# Refining an antibody against an Acinetobacter DUF1496 protein

The target is a DUF1496 domain-containing protein from Acinetobacter.

Target sequence: MMLGLIIFSPMAHAKNETWLAGTRYKGQLTIPMGNQTLLWKCNGSVCRVSGSFTHTLSLEACQALVKRTGPLRFFKNTQGKIWTYNSKELAECNKTAR

Starting antibody Fv, numbered sequentially along each chain: VH: QVQLVQSGAEVKKPGASVKVSCKAFGYTFTHNNNHWVRQAPGQGLEWVGWIYLKNGKTNYAQKFQGRVTMTRDTSISTAYMELSRLRSDDTAVYYCARPSEDEEALDIWGQGTMVTVSS VL: DIQMTQSPSSVSASVGDRVTIACRASESVFGLLNWYQQRPGKAPQLLIYAATFRESGVPSRFSGSGSGTDFTLTINSLQPEDFATYYCQQSLGKKPTFGGGTKLEIK

Predicted structure:
């Protein structure tokens, strides 16, 4: 089928939040999350994604990302929520890292 | 095309208050933080605080807690900063700025508003 | 709060020179470090975000490097318009903070 990317992310019209993740990964990563597809842009220091999220950090999103990037040094939003090393959430996320 | 336009210069006496406005053009106002940064004459940049324009949540530098109030009016795409109990060392240019797509780096700055506090 | 220290506070250089400016954070900011240029009488302008990425329209003679606590802005082959004040700023924490600035003057 030559139409494989035609039906991606129809709900990516409005952005409510941005998540940022600390990693040395470089490139773009397309990661499915439920009915959304997350396009992470990674510059070798930070991966970022914007979408229709609440401000709550998602363990599921973190786990999906680390399977591609390896362990994260941090995972944060733009409203003061951050997981760093020693946080229970980041440790749980990184258990699934490649 | 994307810009922030601030209100004009103010001259105030010690003890008064000042309210500076920052009107946004050319982008969706409510899905972003709005930052305020000041610069005293001949000095460096000093972060004052931010307001999340969607819900009005604020975060102020400790130095300004209790003297600064940030608000917004989403119907006219305008953010406000009010600084009370002014002192002469509050004399500065006050900038509003917006973070970039990743909401971290301040990619659009207003032109600045000079606030002079003198007897 | 995360303290940002810039050095030197000023530097004199000639057109065509290569200049480096240092920024140090009091604790790791990972790669969440931005650089701004402020020409006299103007608002600051973003140059570099996320430690190493040039903002749109910024000439390639500007480059950023570093991670953790130590960061560098390098300007290769200075041009007349580069004589300005440069600020670093961390965006890791809830409360961003700026360095004290580095004034770049013509020799």
């Amino acid at each position: 089928m030559m139409l494989g990317l035609i039906i991606f992310s129809p709900m990516a019209h409005a952005k409510n939040e941005t998540w940022l993740a600390g990693t040395r990964y470089k490139g773009q990563l397309t990661i499915p999350m439920g009915n959304q597809t997350l396009l992470w842009k990674c510059n070798g220091s930070v991966c970022r994604v914007s979408g229709s999220f609440t401000h709550t950090l998602s363990l599921e999103a973190c786990q999906a990302l680390v399977k591609r990037t390896g362990p994260l040094r941090f995972f944060k939003n733009t409203q003061g929520k951050i997981w760093t090393y020693n946080s229970k959430e980041l440790a749980e996320c990184n258990k699934t890292a490649r | 095309q994307v810009q922030l336009v601030q209100s004009g210069a103010e001259v105030k006496k010690p003890g008064a208050s000042v309210k500076v406005s920052c009107k946004a053009f050319g982008y969706t106002f409510t899905h972003n933080n709005n930052h305020w940064v000041r610069q005293a004459p001949g000095q460096g940049l000093e972060w004052v605080g931010w307001i999340y324009l969607k819900n009005g949540k604020t975060n102020y530098a400790q130095k300004f807690q209790g003297r600064v109030t940030m608000t917004r009016d989403t119907s006219i795409s305008t953010a406000y900063m009010e600084l009370s109990r002014l002192r002469s060392d509050d004399t500065a240019v006050y900038y509003c700025a917006r973070p970039s797509e990743d909401e971290e780096a301040l990619d659009i700055w207003g032109q600045g508003t000079m606030v002079t506090v003198s007897s | 709060d995360i303290q940002m220290t810039q050095s030197p506070s000023s530097v004199s250089a000639s057109v065509g020179d290569r200049v480096t400016i240092a920024c140090r954070a009091s604790e790791s900011v990972f790669g969440l470090l931005n650089w701004y240029q402020q020409r006299p009488g103007k608002a600051p302008q973003l140059l570099i975000y996320a430690a190493t990425f040039r903002e749109s329209g910024v000439p390639s003679r500007f480059s950023g490097s570093g991670s953790g606590t130590d960061f560098t802005l390098t300007i290769n082959s200075l041009q007349p318009e580069d004589f300005a004040t440069y600020y670093c700023q961390q965006s890791l924490g809830k409360k961003p903070t700026f360095g004290g600035g580095t004034k770049l003057e013509i020799k």

All structures and binding outcomes here are computational predictions, and none has been measured.

## Heavy-chain loops CDR-H3 and CDR-H2

Q: In the starting design, our first reference, heavy-chain Asp102 rests against target Arg48. True or false: changing aspartate 102 to glutamate makes the antibody a weaker predicted binder.

A: False, predicted binding strengthens, and this variant becomes the reference. Glu102 only grazes target Lys15, Thr18, Leu20, Arg48 and Ser50. Its extra methylene may let the negative charge settle more favorably near the two basic residues, though such light contacts do not establish the cause.

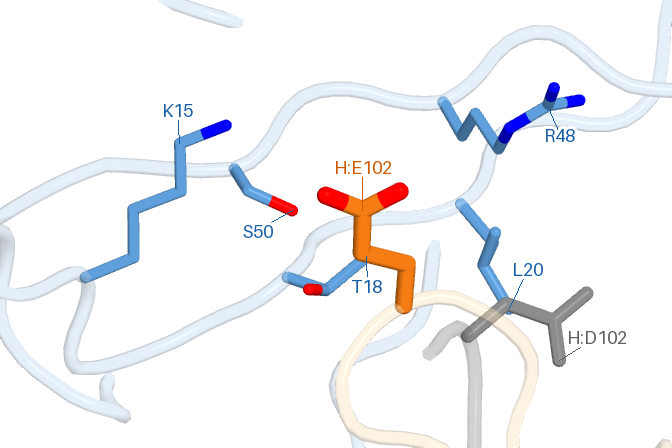
Heavy-chain aspartate 102 to glutamate, with the old side chain gray, the new one orange, and target Lys15, Thr18, Leu20, Arg48 and Ser50 blue. These views use one predicted model apiece and draw its polar contacts as dashes; a bond that most other predictions lack is treated as absent in the text.

Q: Heavy-chain Tyr52 lies against target His55 and Gln79 and hydrogen bonds to His55. Does changing tyrosine 52 to asparagine enhance predicted affinity over the reference?

A: No, predicted affinity is diminished, so tyrosine stays. Asn52 hydrogen bonds to Gln79 but gives up His55, and heavy-chain Lys57 loses its bond to the Gln79 backbone. A small amide probably cannot replace the broad face of a ring.

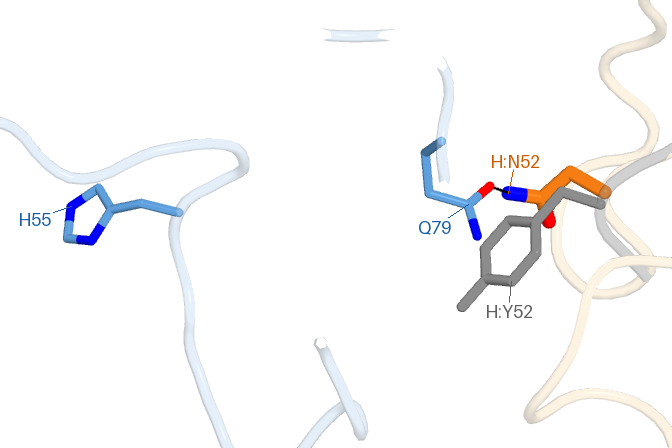
Heavy-chain tyrosine 52 to asparagine, beside target His55 and Gln79.

## Light-chain loops CDR-L1 and CDR-L2

Q: Light-chain Phe30 leans on Arg73 and Phe74 in a target strand. How would changing phenylalanine 30 to valine alter engagement?

A: It weakens modelled engagement, and Phe30 is retained. The prediction cannot place the variant reliably, so its contacts are unknown. Valine plausibly lacks the reach and flat surface that suit an arginine and an aromatic neighbor.

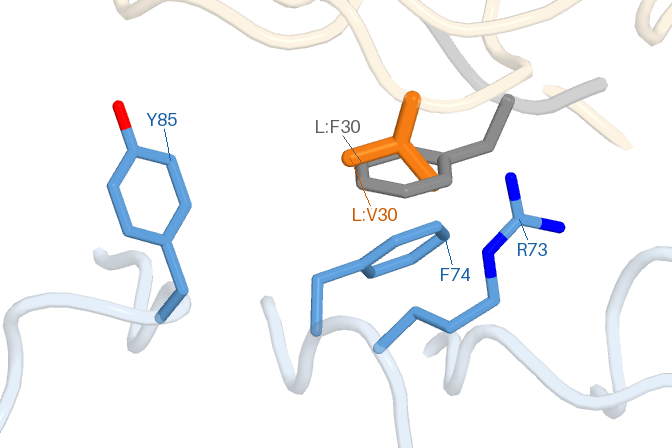
Light-chain phenylalanine 30 to valine, with target Arg73, Phe74 and Tyr85.

Q: Light-chain Gly31 makes a backbone hydrogen bond to target Ser45. This round changes glycine 31 to valine. Would you keep the variant or drop it?

A: Keep it; predicted binding improves, making it the new reference. Val31 presses against Ser45 in place of the hydrogen bond, and light-chain Phe30 now reaches target Thr84. Meanwhile, light-chain Leu32 leaves target Val46, light-chain Leu92 leaves target Phe74, and heavy-chain Lys57 loses its bond to the target Gln79 backbone. Added contact surface and a less flexible loop may outweigh those losses.

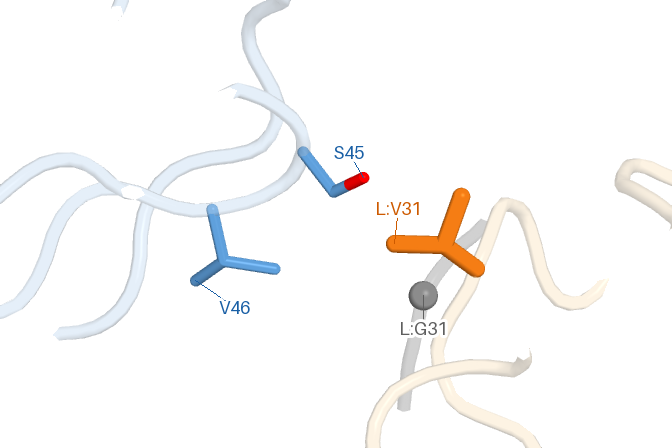
Light-chain glycine 31 to valine, near target Ser45 and Val46.

Q: Light-chain Leu32 sits against target Phe74 and Lys76. If I change leucine 32 to phenylalanine, does predicted binding go down?

A: Yes, it is predicted to drop, and leucine stays. Phe32 keeps both partners and adds target Leu20, while light-chain Leu92 gains contact and a backbone hydrogen bond with Lys76. However, light-chain Val31 and Phe53 lose target Ser45 and Asn43 respectively, and heavy-chain Tyr52 no longer rests on target His55. The larger side chain seems to gain local contact by disturbing the wider fit.

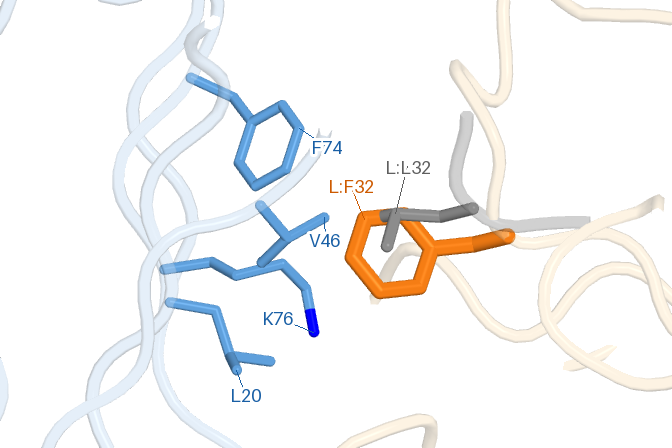
Light-chain leucine 32 to phenylalanine, among target Leu20, Val46, Phe74 and Lys76.

Q: Light-chain Phe53 touches Asn43 in a target loop. Categorize phenylalanine 53 to histidine: affinity-enhancing, affinity-reducing or affinity-neutral.

A: It is predicted to be affinity-neutral, so the reference keeps Phe53. His53 still touches Asn43 and adds a hydrogen bond to target Ser45, while heavy-chain Tyr52 loses its packing against target His55. Either ring appears adequate, perhaps because a new hydrogen bond often just replaces one made with water.

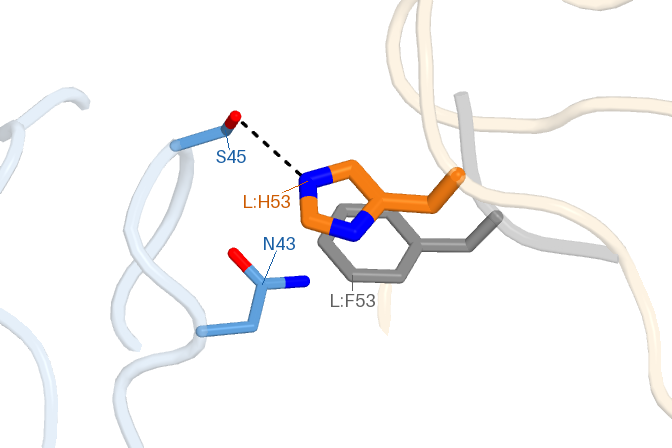
Light-chain phenylalanine 53 to histidine, beside target Asn43 and Ser45.

## CDR-H2 and the target loops facing it

Q: Heavy-chain Lys54 brushes target Ala14, Lys15 and Asn16. True or false: changing lysine 54 to glycine weakens predicted binding.

A: False, the antibody becomes a stronger predicted binder, and Gly54 joins the reference. It has no lasting target contact, and heavy-chain Glu102 and Glu104 stop resting on target Arg48 and Thr78 respectively. The contacts therefore do not explain the gain. Removing a positive charge near Lys15, or letting the loop bend more freely, might account for it.

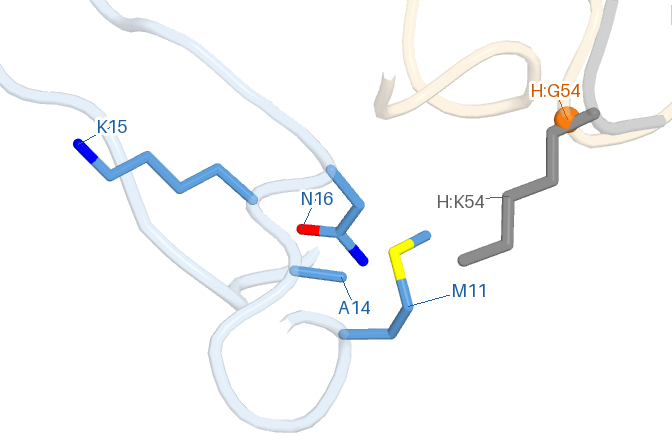
Heavy-chain lysine 54 to glycine, with target Met11, Ala14, Lys15 and Asn16.

Q: Heavy-chain Tyr52 now hydrogen bonds to the backbone of target Asn16 while lying against target His55 and Gln79. Does changing tyrosine 52 to lysine enhance predicted affinity?

A: No, predicted affinity is greatly diminished, and the reference stands. No dependable bound arrangement emerges. A flexible, charged chain is probably a poor stand-in for the ring.

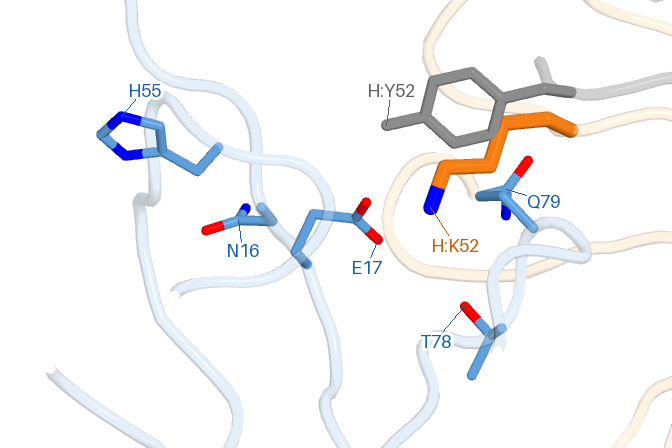
Heavy-chain tyrosine 52 to lysine, with target Asn16, Glu17, His55, Thr78 and Gln79.

Q: Starting from the same contacts with target Asn16, His55 and Gln79, how would changing heavy-chain tyrosine 52 to histidine affect engagement?

A: It leaves modelled engagement about the same, and Tyr52 remains. His52 preserves the bond to the Asn16 backbone and the contact with Gln79, though not with His55. Heavy-chain Asn55 gains a hydrogen bond to Gln79 as heavy-chain Asn33 loses one. This suggests that a flat ring able to hydrogen bond supplies most of what the position needs.

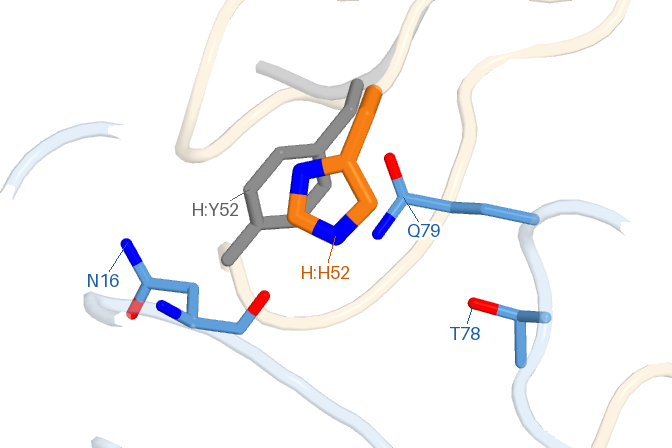
Heavy-chain tyrosine 52 to histidine, with the old binder laid onto the new pose beside target Asn16, Thr78 and Gln79.

Q: This round changes heavy-chain tyrosine 52 to aspartate, again replacing the ring that meets target Asn16, His55 and Gln79. Would you keep the variant or drop it?

A: Drop it; predicted binding suffers badly. Asp52 contacts target Lys15, forms a salt bridge with it and hydrogen bonds to Gln79. In the heavy chain, His31 gains a bond to Asn16, and Glu102 and Glu104 regain target Arg48 and Thr78, but Asn33 loses its bond to Gln79. The gains apparently cannot make up for the missing ring, perhaps partly because a carboxylate is costly to withdraw from water.

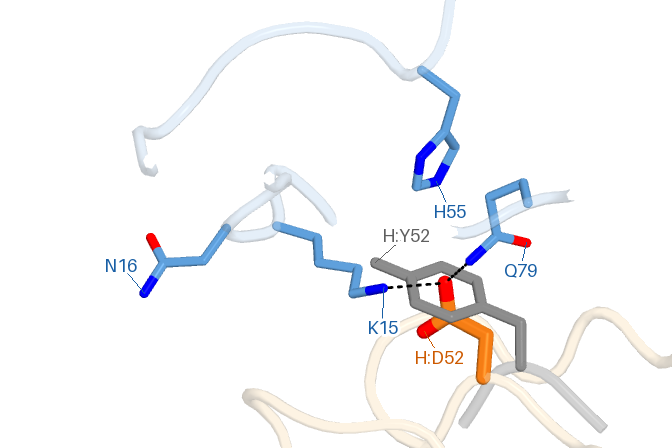
Heavy-chain tyrosine 52 to aspartate, among target Lys15, Asn16, His55 and Gln79.

## The target segment from Phe74 to Thr84

Q: Light-chain Lys94 rests on target Gly80. If I change lysine 94 to glutamate, does predicted binding go down?

A: Yes, computed binding falls, so Lys94 stays. Glu94 still touches Gly80, heavy-chain Lys57 bonds to the target Gln79 backbone, and heavy-chain Glu102 regains target Arg48. These contacts leave the decline unexplained, though the charge reversal may be unfavorable at longer range.

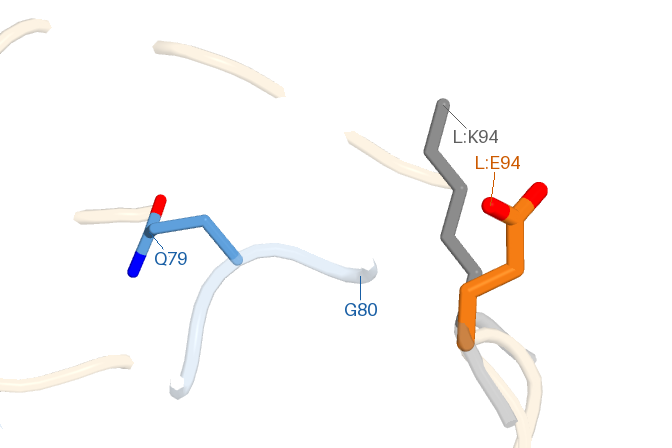
Light-chain lysine 94 to glutamate, near target Gln79 and Gly80.

Q: Heavy-chain Asn33 hydrogen bonds to target Gln79 and the backbone of target Thr78. Is changing asparagine 33 to leucine affinity-enhancing, affinity-reducing or affinity-neutral?

A: It is strongly affinity-reducing in the prediction, and Asn33 is kept. The variant's placement is too uncertain to assign contacts. Leucine is similar in size, but its side chain cannot hydrogen bond, so it probably leaves polar groups on this target loop without partners.

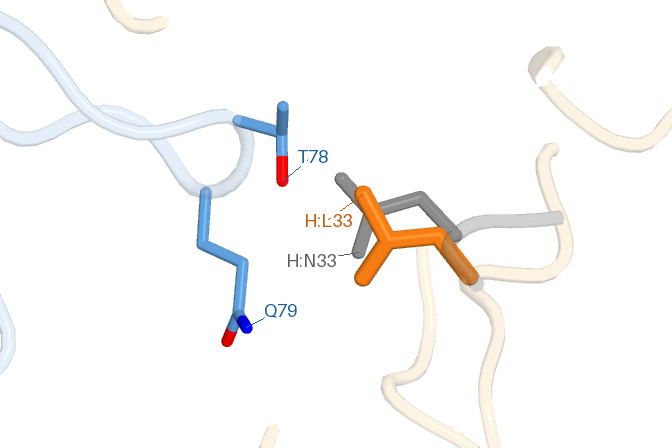
Heavy-chain asparagine 33 to leucine, beside target Thr78 and Gln79.

Q: Light-chain Leu32 still lies against target Phe74 and Lys76. True or false: changing leucine 32 to asparagine makes a weaker predicted binder.

A: True, predicted binding is much weaker, and the reference is unchanged. The model finds no trustworthy placement. A polar amide likely suits neither the Phe74 ring nor the hydrocarbon stem of Lys76. Together with the phenylalanine result, this points to a need for a medium-sized nonpolar side chain.

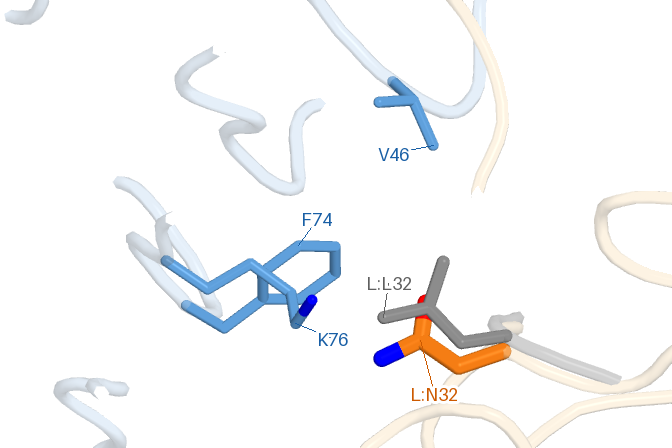
Light-chain leucine 32 to asparagine, with the variant laid onto the earlier design's pose near target Val46, Phe74 and Lys76.

Q: Light-chain Leu92 touches target Ile82. Does changing leucine 92 to phenylalanine enhance predicted affinity over the reference?

A: Yes, predicted affinity is enhanced, and the substitution is carried forward. Phe92 spans target Phe74, Lys76, Ile82 and Thr84. In the heavy chain, Lys57 recovers its bond to the target Gln79 backbone, and Glu102 and Glu104 settle back against target Arg48 and Thr78. The ring appears to cover a largely nonpolar patch that leucine only partly reaches.

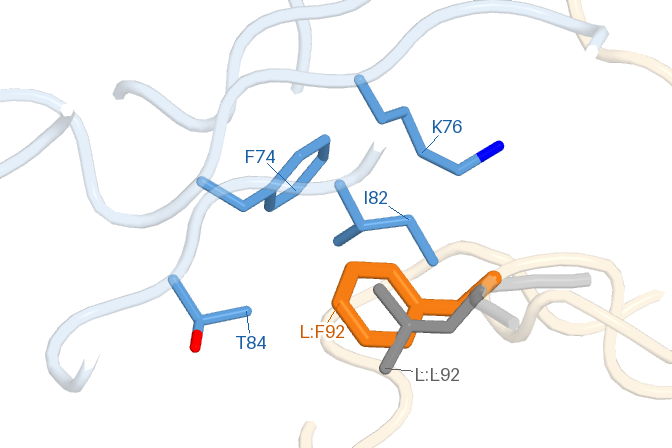
Light-chain leucine 92 to phenylalanine, with target Phe74, Lys76, Ile82 and Thr84.

## CDR-H2 and CDR-L3

Q: In this reference, heavy-chain Tyr52 lies against target His55 and Gln79 and hydrogen bonds to both His55 and the target Asn16 backbone. How would changing tyrosine 52 to leucine alter engagement?

A: It sharply weakens modelled engagement, so tyrosine stays. Leu52 touches only Gln79. Heavy-chain Asn33 and Lys57 lose their bonds to that residue, although heavy-chain His31 gains one to Asn16. Nonpolar bulk alone seems insufficient without the ring's shape and polar group.

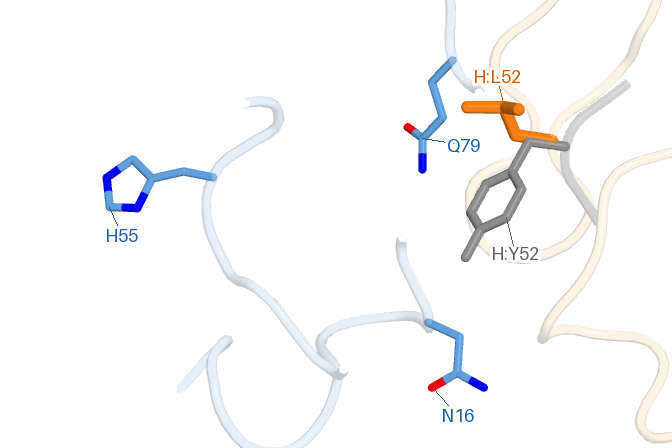
Heavy-chain tyrosine 52 to leucine, beside target Asn16, His55 and Gln79.

Q: Heavy-chain Leu53 makes no consistent contact with the target. This round changes leucine 53 to proline. Would you keep the variant or drop it?

A: Either way; predicted binding hardly shifts, and the reference retains Leu53. Pro53 likewise finds no regular partner. The loop apparently tolerates proline's restricted backbone at a position contributing little to the interface.

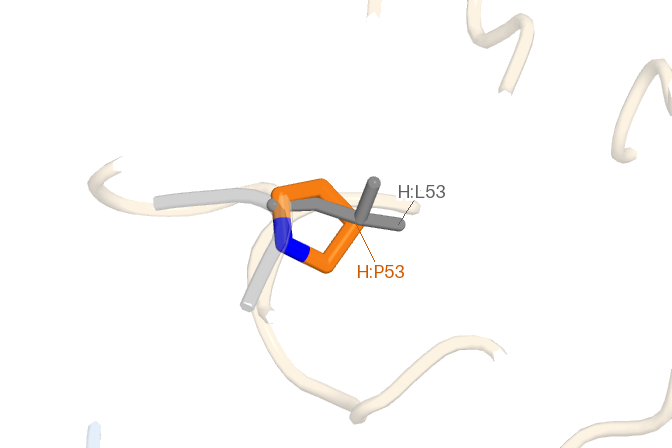
Heavy-chain leucine 53 to proline, with no target residue close enough to draw.

Q: Heavy-chain Tyr52 still meets target Asn16, His55 and Gln79. If I change tyrosine 52 to aspartate with light-chain Phe92 now present, does predicted binding go down?

A: Yes, it is again predicted to drop steeply, and Tyr52 is retained. Asp52 touches and hydrogen bonds to Gln79 but holds neither Asn16 nor His55. The same result in two backgrounds suggests a local cause: aspartate is too short to span these loops as tyrosine does.

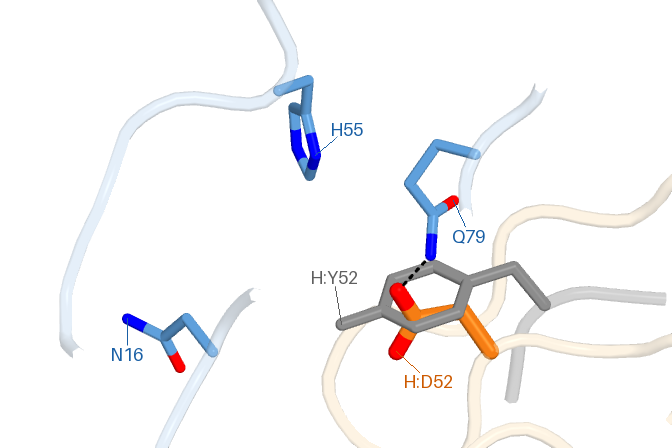
Heavy-chain tyrosine 52 to aspartate, near target Asn16, His55 and Gln79.

Q: Light-chain Phe92 covers target Phe74, Lys76, Ile82 and Thr84. Categorize phenylalanine 92 to tryptophan: affinity-enhancing, affinity-reducing or affinity-neutral.

A: It is predicted to be strongly affinity-reducing, so Phe92 stays. Trp92 touches the same residues, but in the heavy chain Asn33 loses its bond to target Gln79, and Tyr52 and Glu102 lose their packing against target His55 and Arg48. The larger ring may overfill the site and shift the heavy chain's fit.

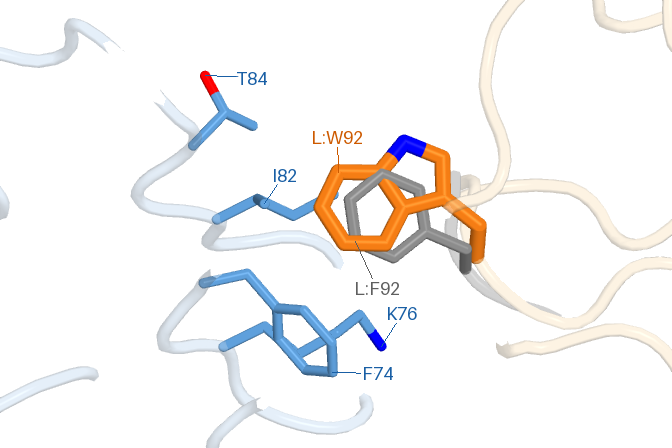
Light-chain phenylalanine 92 to tryptophan, among target Phe74, Lys76, Ile82 and Thr84.

## The whole interface

The best design is predicted to bind far better than the start, and its interface is modelled with confidence. It carries heavy-chain aspartate 102 to glutamate and lysine 54 to glycine, together with light-chain glycine 31 to valine and leucine 92 to phenylalanine.

Final design: VH: QVQLVQSGAEVKKPGASVKVSCKAFGYTFTHNNNHWVRQAPGQGLEWVGWIYLGNGKTNYAQKFQGRVTMTRDTSISTAYMELSRLRSDDTAVYYCARPSEEEEALDIWGQGTMVTVSS VL: DIQMTQSPSSVSASVGDRVTIACRASESVFVLLNWYQQRPGKAPQLLIYAATFRESGVPSRFSGSGSGTDFTLTINSLQPEDFATYYCQQSFGKKPTFGGGTKLEIK

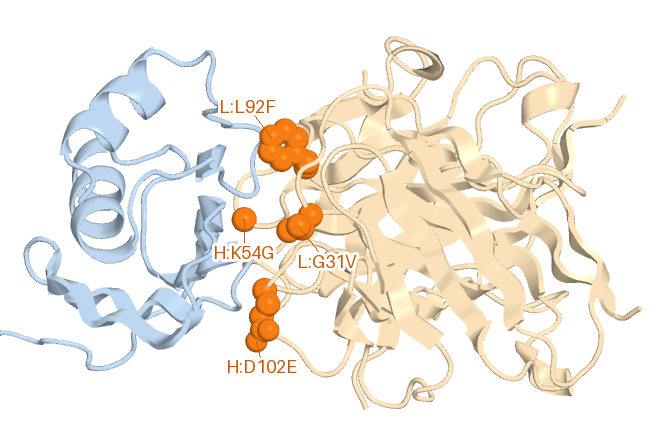
The whole final complex, with the target pale blue, the binder pale orange and the side chains that differ from the start as orange spheres.

On the heavy chain, the predictions favor a polar network around target Gln79. Asn33 supplies hydrogen bonds, and position 52 needs a ring that can also hydrogen bond, either tyrosine or histidine. Glycine is preferred to lysine at 54, near target Lys15. Glutamate is preferred to aspartate at 102, where it forms a salt bridge with target Arg48 in the final model. Heavy-chain Trp50 and Lys57 also contact Gln79, and heavy-chain Glu104 pairs with target Lys76, though no round tests them.

On the light chain, the predictions favor well-sized nonpolar side chains around target Phe74: phenylalanine at 30, leucine at 32 and phenylalanine at 92. Valine at 31 adds contact with target Ser45, while position 53 accepts phenylalanine or histidine.

The predictions argue against removing the ring at heavy-chain 52 or light-chain 30, making heavy-chain 33 nonpolar, making light-chain 32 polar, or reversing the charge of light-chain Lys94. They also disfavor excess bulk, since phenylalanine at light-chain 32 and tryptophan at light-chain 92 each keep their local contacts while others are lost across the interface.